User: The target is a peroxiredoxin family protein from Cytophagales: MLADKRKITIHRRGQANVDGQTIQLSELKGKYTLIEFWASWCGPCRAFNPELVELYNDQGFEILGVSLDSNKEKWEKAIEKDGLTWPNVSDLKGDNNEAAMIYGVRDIPDNFLIDENGIIIDRFIRGEKLQMRLKQLFNEKDGL

The starting nanobody, numbered sequentially along its chain, is: EVQLVESGGGLVQAGGSLRLSCVASGITIRTNLMAWYRQPPGNERDWVATIYKDYIEIADSVKGRFTVSRDNAKNTLYLQMNSLEPEDTATYYCWDVNNRIWGQGTLVTVSS

In silico complex, binder last:
């Protein structure tokens, strides 16, 4: 896998948030963004969400949630229940979500950590590994 | 070698019970998010149950009939299935979500 993934960005494609506003990846301004693929019906995704919320509040990185929901109401209720305060988008096409197809996402949860240029620097990173990775990345940047 | 091996499947009459096991080797599952999924014949894989630390969630379709647990000393995940119905016929898989490792599956057939 794959030198070519470093050149692939999804900033050309946006999906809508729950209010119908299209959000493109290029609109996120953080130095590091985690693209988190999930769904309201995905038990394992929901089980990881509390840890992700805690880390998001502590580390100052961006998250873009991309939901493989097909039911808007269930998606919106899950965002509220799990306290997901970061931008969250979906095309409501379920397993045929176009962003998931572009990134080759088959089993959720899945994610990609990207830098400010849209380069994928990690895949499927979470929990303590994600925490340590973010600390390392922010320390290296501060050491400039 | 890292693997998950499911067992305990088989043919059972409607109303019966089965206990599935998923034995892990090469990894420790104690602190991992573990899940059971099932794939009915000709259908996609459906989530059944999740266990992660103190968090347990069971899919609505089997809530009250199925339970999930684990034995950390045996490095084994369990799915207890009660009041089985023909619709529960499927291949059941365990999944270590942290390591993205699936088992090979165990077939459960529930006859009328």

How does it sit?

Advisor: All structures and binding outcomes here are model predictions, not measurements. Binder L33, Y37, W47, Y52, Y55 and V97 cover the target's helical patch around P44, A47 and F48. Binder W95, R100 and W102 meet the target's D107–D110 stretch.

User: The first baseline is that design. Take L to F at position 33, in CDR1, where leucine touches target P44, A47 and F48. Is this mutant predicted to bind worse?

Advisor: Yes, far worse, with no reliable pose. The rigid ring probably crowds the patch.

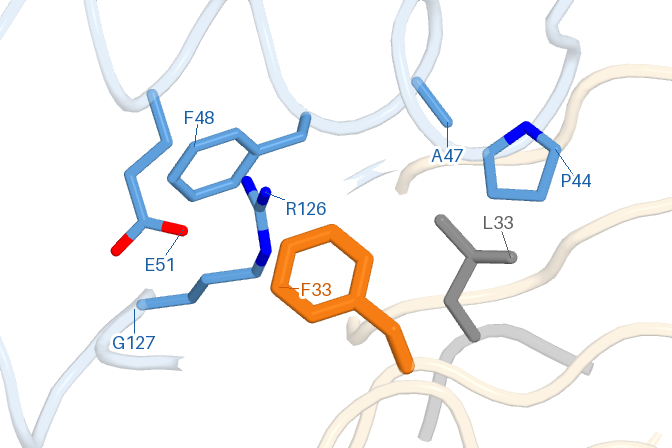
L to F at position 33 near target P44, A47 and F48, with old side chains gray, new ones orange and target residues blue. Throughout, dashed lines are the polar contacts of just the one model drawn; the text counts only contacts that most of the models share.

User: In CDR2, try T to H at position 50 and Y to Q at position 55. T50 grazes target G43, P44 and A47; Y55 rests on A47. Is the mutant worse than the baseline in the model?

Advisor: No, it's better, and becomes the baseline. H50 settles against the residues threonine grazed, while Q55 only brushes A47. Binder N98 also reaches target F48. Fuller packing may help, but neither mutation is tested alone.

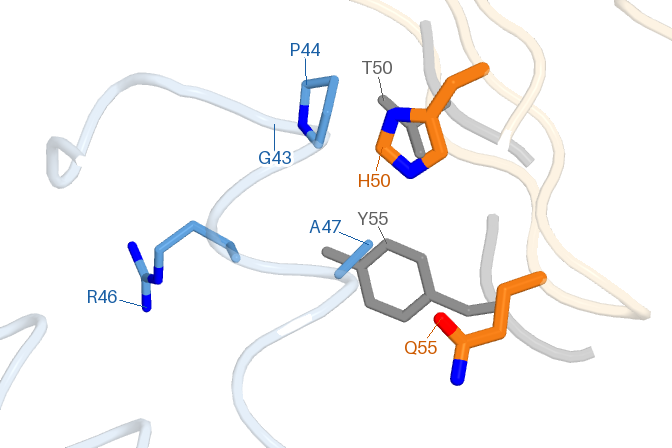
The mutations at 50 and 55 beside target G43, P44 and A47.

User: Consider L to W at position 33 with V to I at position 97, in CDR3. Both originals contact target P44 and F48, and V97 also P109. Does predicted affinity fall?

Advisor: Yes, sharply, and no dependable pose emerges. Added bulk is a plausible cause, though either mutation could be responsible.

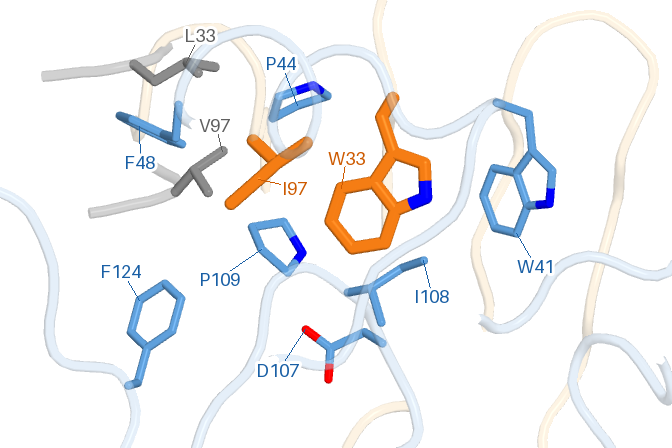
The mutations at 33 and 97 near target P44, F48 and P109.

User: Next is T to N at position 31, a CDR1 site without lasting target contact. Should we expect worse binding?

Advisor: No, predicted binding is about equal, and the baseline stays. Asparagine makes no consistent contact either, which probably explains it.

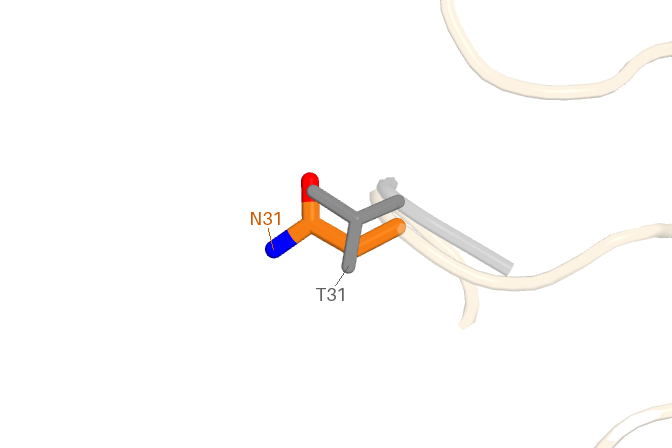
T to N at position 31, with no target residue close enough to draw.

User: Try V to S at position 97 and R to S at position 100. V97 touches target P44, F48 and P109. R100 hydrogen-bonds to the target backbone at D107 and P109, salt-bridges D110 and lies against F124. Is the mutant modelled as worse?

Advisor: Yes, much worse. S97 keeps only target F48, and S100 only F124. Serine seems too short to replace either the hydrophobic packing or the polar network.

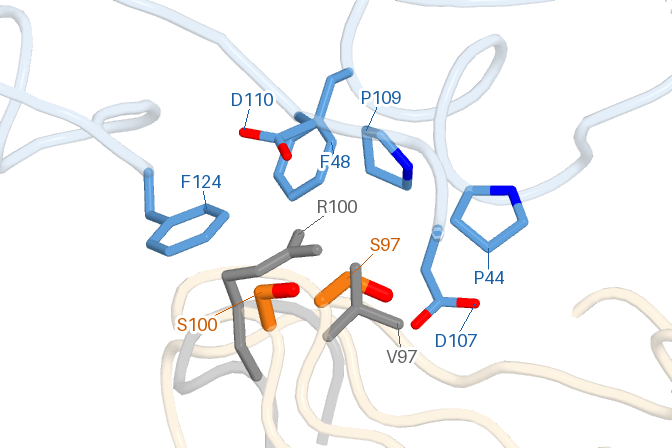
Serines at 97 and 100 near target F48, P109, D110 and F124.

User: Does R to T at position 100 alone, with those same arginine contacts at stake, reduce computed affinity?

Advisor: Yes, it seems to decrease. T100 touches only target F124, and binder W102 loses its hydrogen bond to target D107. Arginine's reach and charge probably suit this acidic stretch.

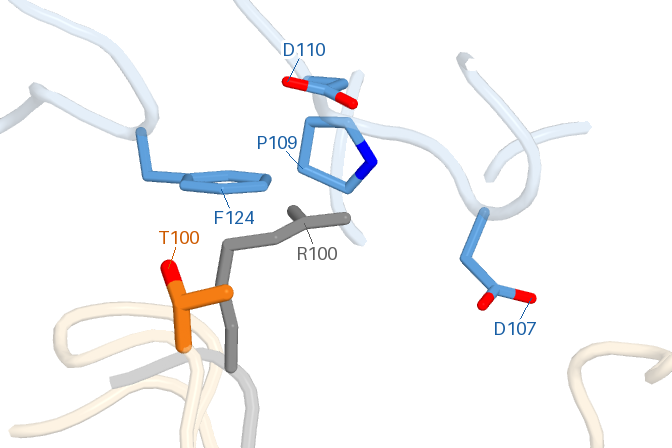
R to T at position 100 near target D107, P109, D110 and F124.

User: Now H to V at position 50 and Y to N at position 52. H50 meets target G43, P44 and A47; Y52 contacts F48 and hydrogen-bonds to E51. Is binding predicted to worsen?

Advisor: No, it improves, making this the baseline. V50 keeps histidine's partners, while N52 bonds to target E51 and the A47 backbone. Binder W47 gains a hydrogen bond to target W41's backbone, and binder E57 reaches target A47. The smaller pair may let CDR2 sit closer, but they share the credit.

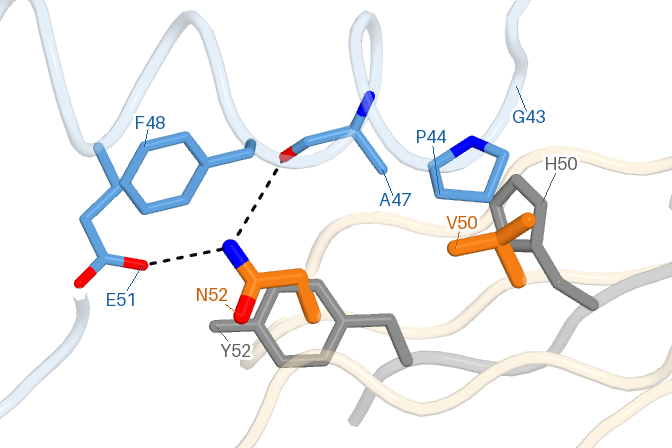
The mutations at 50 and 52 beside target P44, A47, F48 and E51.

User: What about L to V at position 33, where leucine now touches target P44 and F48? Is that computed to be worse than the baseline?

Advisor: Yes, worse. V33 contacts target A47 and F48 but misses P44, and binder N52 loses its bond to target E51. Since larger residues also fare poorly, leucine's size and shape seem to matter.

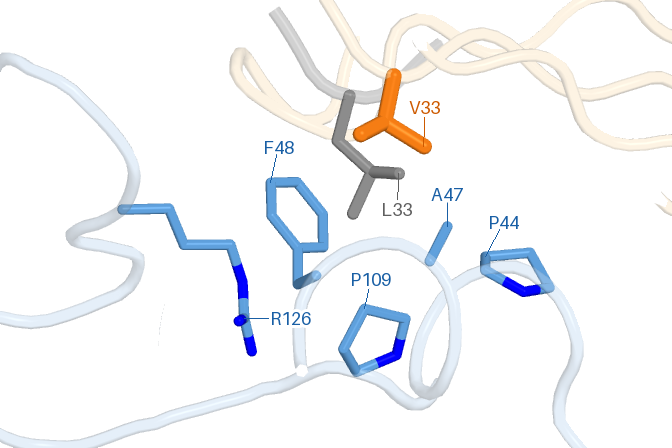
L to V at position 33 near target P44, A47 and F48.

User: Take N to P at position 52, where asparagine bonds to target A47 and E51. Does modelled affinity drop?

Advisor: Yes, steeply. P52 holds no persistent contact, and binder E57 leaves target A47. Proline cannot donate hydrogen bonds and may distort the loop.

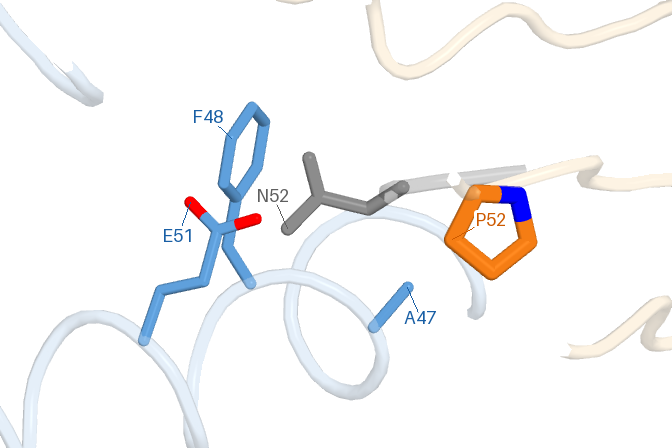
N to P at position 52 near target A47, F48 and E51.

User: Try V to A at position 50, where valine contacts target G43, P44 and A47. Is this mutant expected to bind worse?

Advisor: No, better, and it becomes the baseline. A50 touches only target P44, and binder N52 loses its backbone bond. However, binder L33, N52 and Q55 gain packing against target P109, F48 and A47, respectively. Alanine may give its neighbours room to settle.

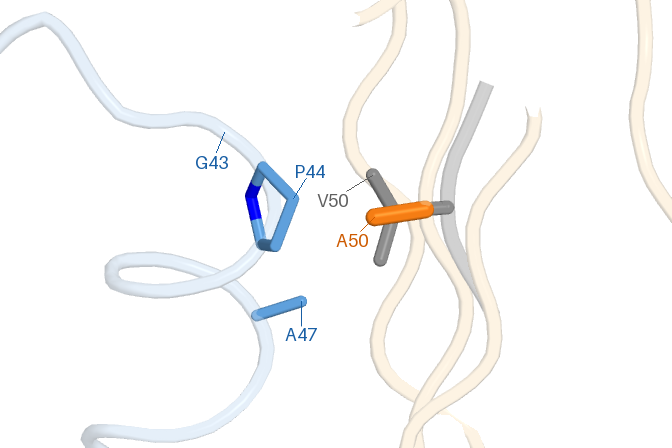
V to A at position 50 beside target G43, P44 and A47.

User: Next is N to L at position 98, where asparagine lies against target R126. Is it worse in the predictions?

Advisor: Yes, worse. L98 still meets R126, but binder L33 loses target P109. A polar residue may better suit this charged neighbour.

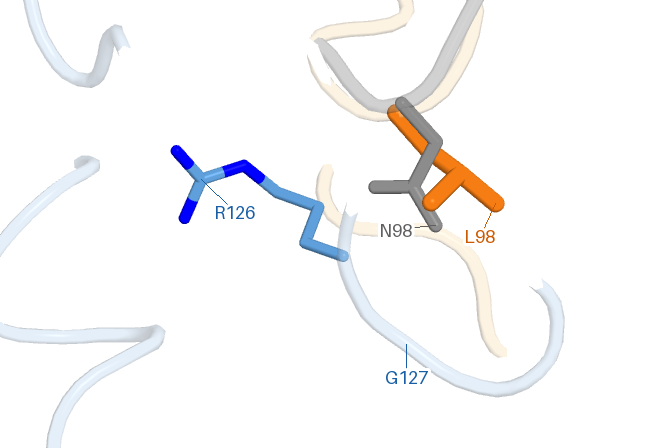
N to L at position 98 near target R126 and G127.

User: Does V to L at position 97, where valine rests on target P109, reduce predicted affinity?

Advisor: Yes, it seems to. L97 retains P109, but binder L33 loses it, and binder W95 and R100 lose contacts with target D107. The longer side chain may displace its neighbours.

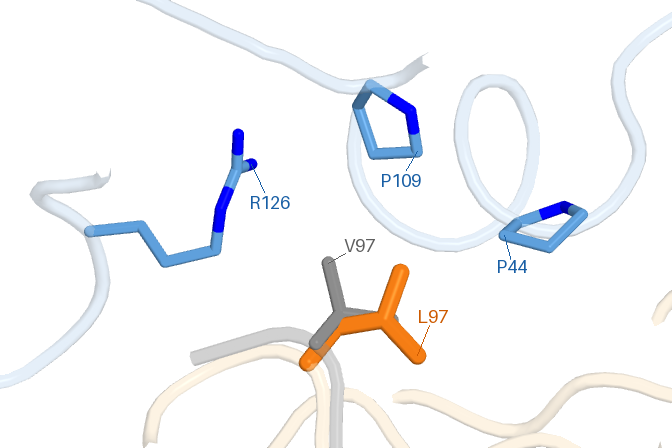
V to L at position 97 near target P44, P109 and R126.

User: Consider A to H at position 35, in CDR1, with V to P at position 97. The originals touch target P44 and P109, respectively. Is worse binding predicted?

Advisor: Yes, far worse, without a convincing pose. Histidine might crowd P44, or proline might bend CDR3; their effects can't be separated.

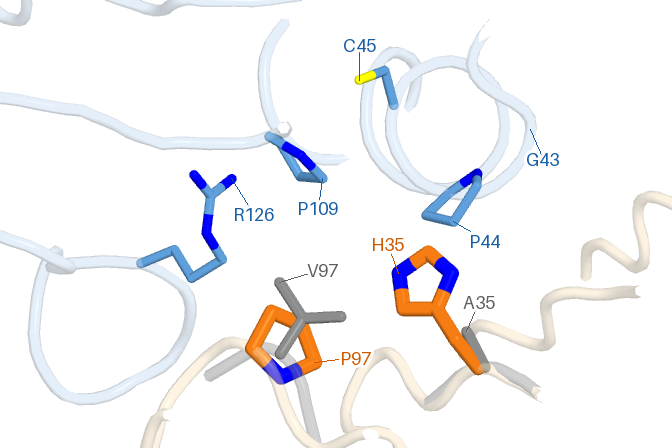
The mutations at 35 and 97, overlaid on the earlier pose near target P44 and P109.

User: Try A to R at position 50, where alanine meets target P44. Is the mutant modelled as worse than the baseline?

Advisor: Yes, much worse, and its placement is uncertain. Histidine is accommodated here in an earlier baseline, so arginine's length and charge are likelier problems than bulk alone.

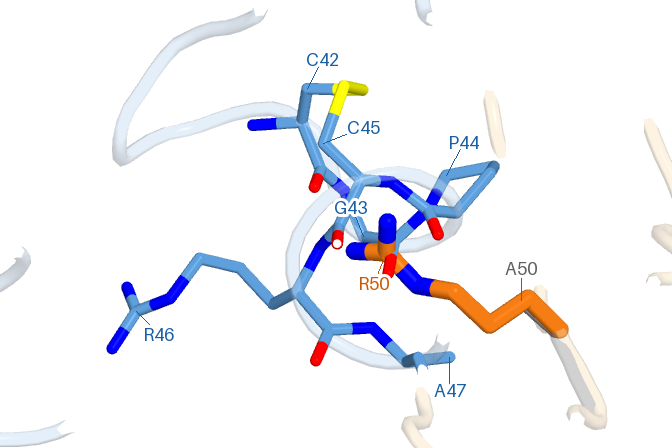
A to R at position 50, overlaid on the earlier pose near target G43, P44 and A47.

User: Take E to D at position 57, in CDR2, where glutamate touches target G43, R46 and A47. Does computed affinity fall?

Advisor: Yes, it seems to decrease. D57 bonds to target A47's backbone but misses G43 and R46, and binder W47 loses its bond to target W41. With the charge unchanged, reach probably matters.

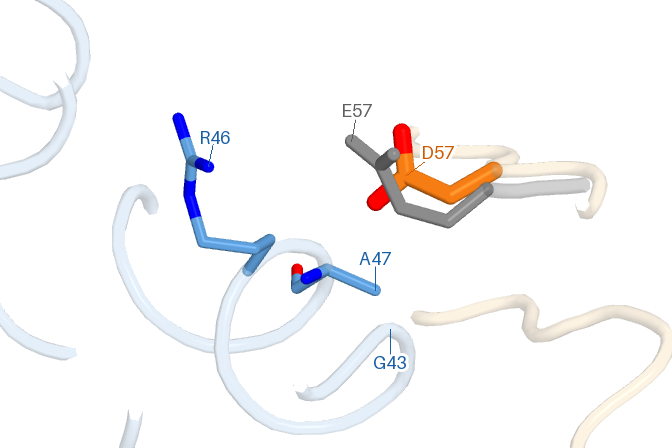
E to D at position 57 beside target G43, R46 and A47.

User: Which design is best overall?

Advisor: The one carrying T to A at position 50, Y to N at position 52 and Y to Q at position 55. It has a confident modelled interface and is predicted to bind far better than the start: EVQLVESGGGLVQAGGSLRLSCVASGITIRTNLMAWYRQPPGNERDWVAAINKDQIEIADSVKGRFTVSRDNAKNTLYLQMNSLEPEDTATYYCWDVNNRIWGQGTLVTVSS

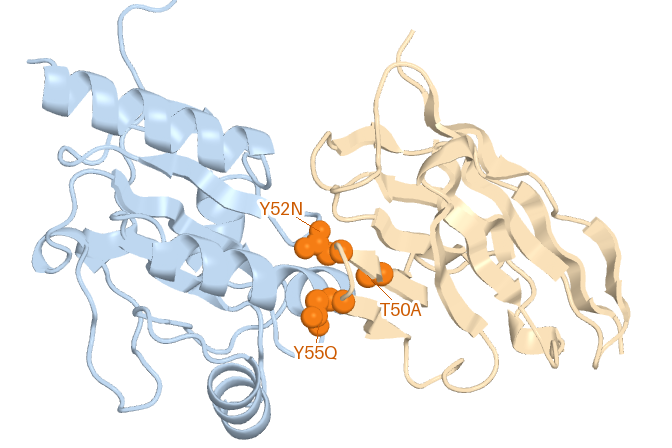
The final complex, with the target pale blue, the binder pale orange and side chains differing from the start as orange spheres.

User: What does this target want from a binder?

Advisor: The predictions favor a close, mostly hydrophobic fit around target P44, F48 and P109, from binder L33, A35, Y37, W47, A50 and V97. Around that core, they favor a hydrogen-bonding residue at binder position 52 for target E51, glutamate's reach at 57, asparagine over leucine at 98, and arginine at 100 for the target backbone at D107 and P109.

They disfavor enlarging or shortening binder L33, lengthening V97, placing arginine at 50 or proline at 52, and trading R100 for a short polar residue.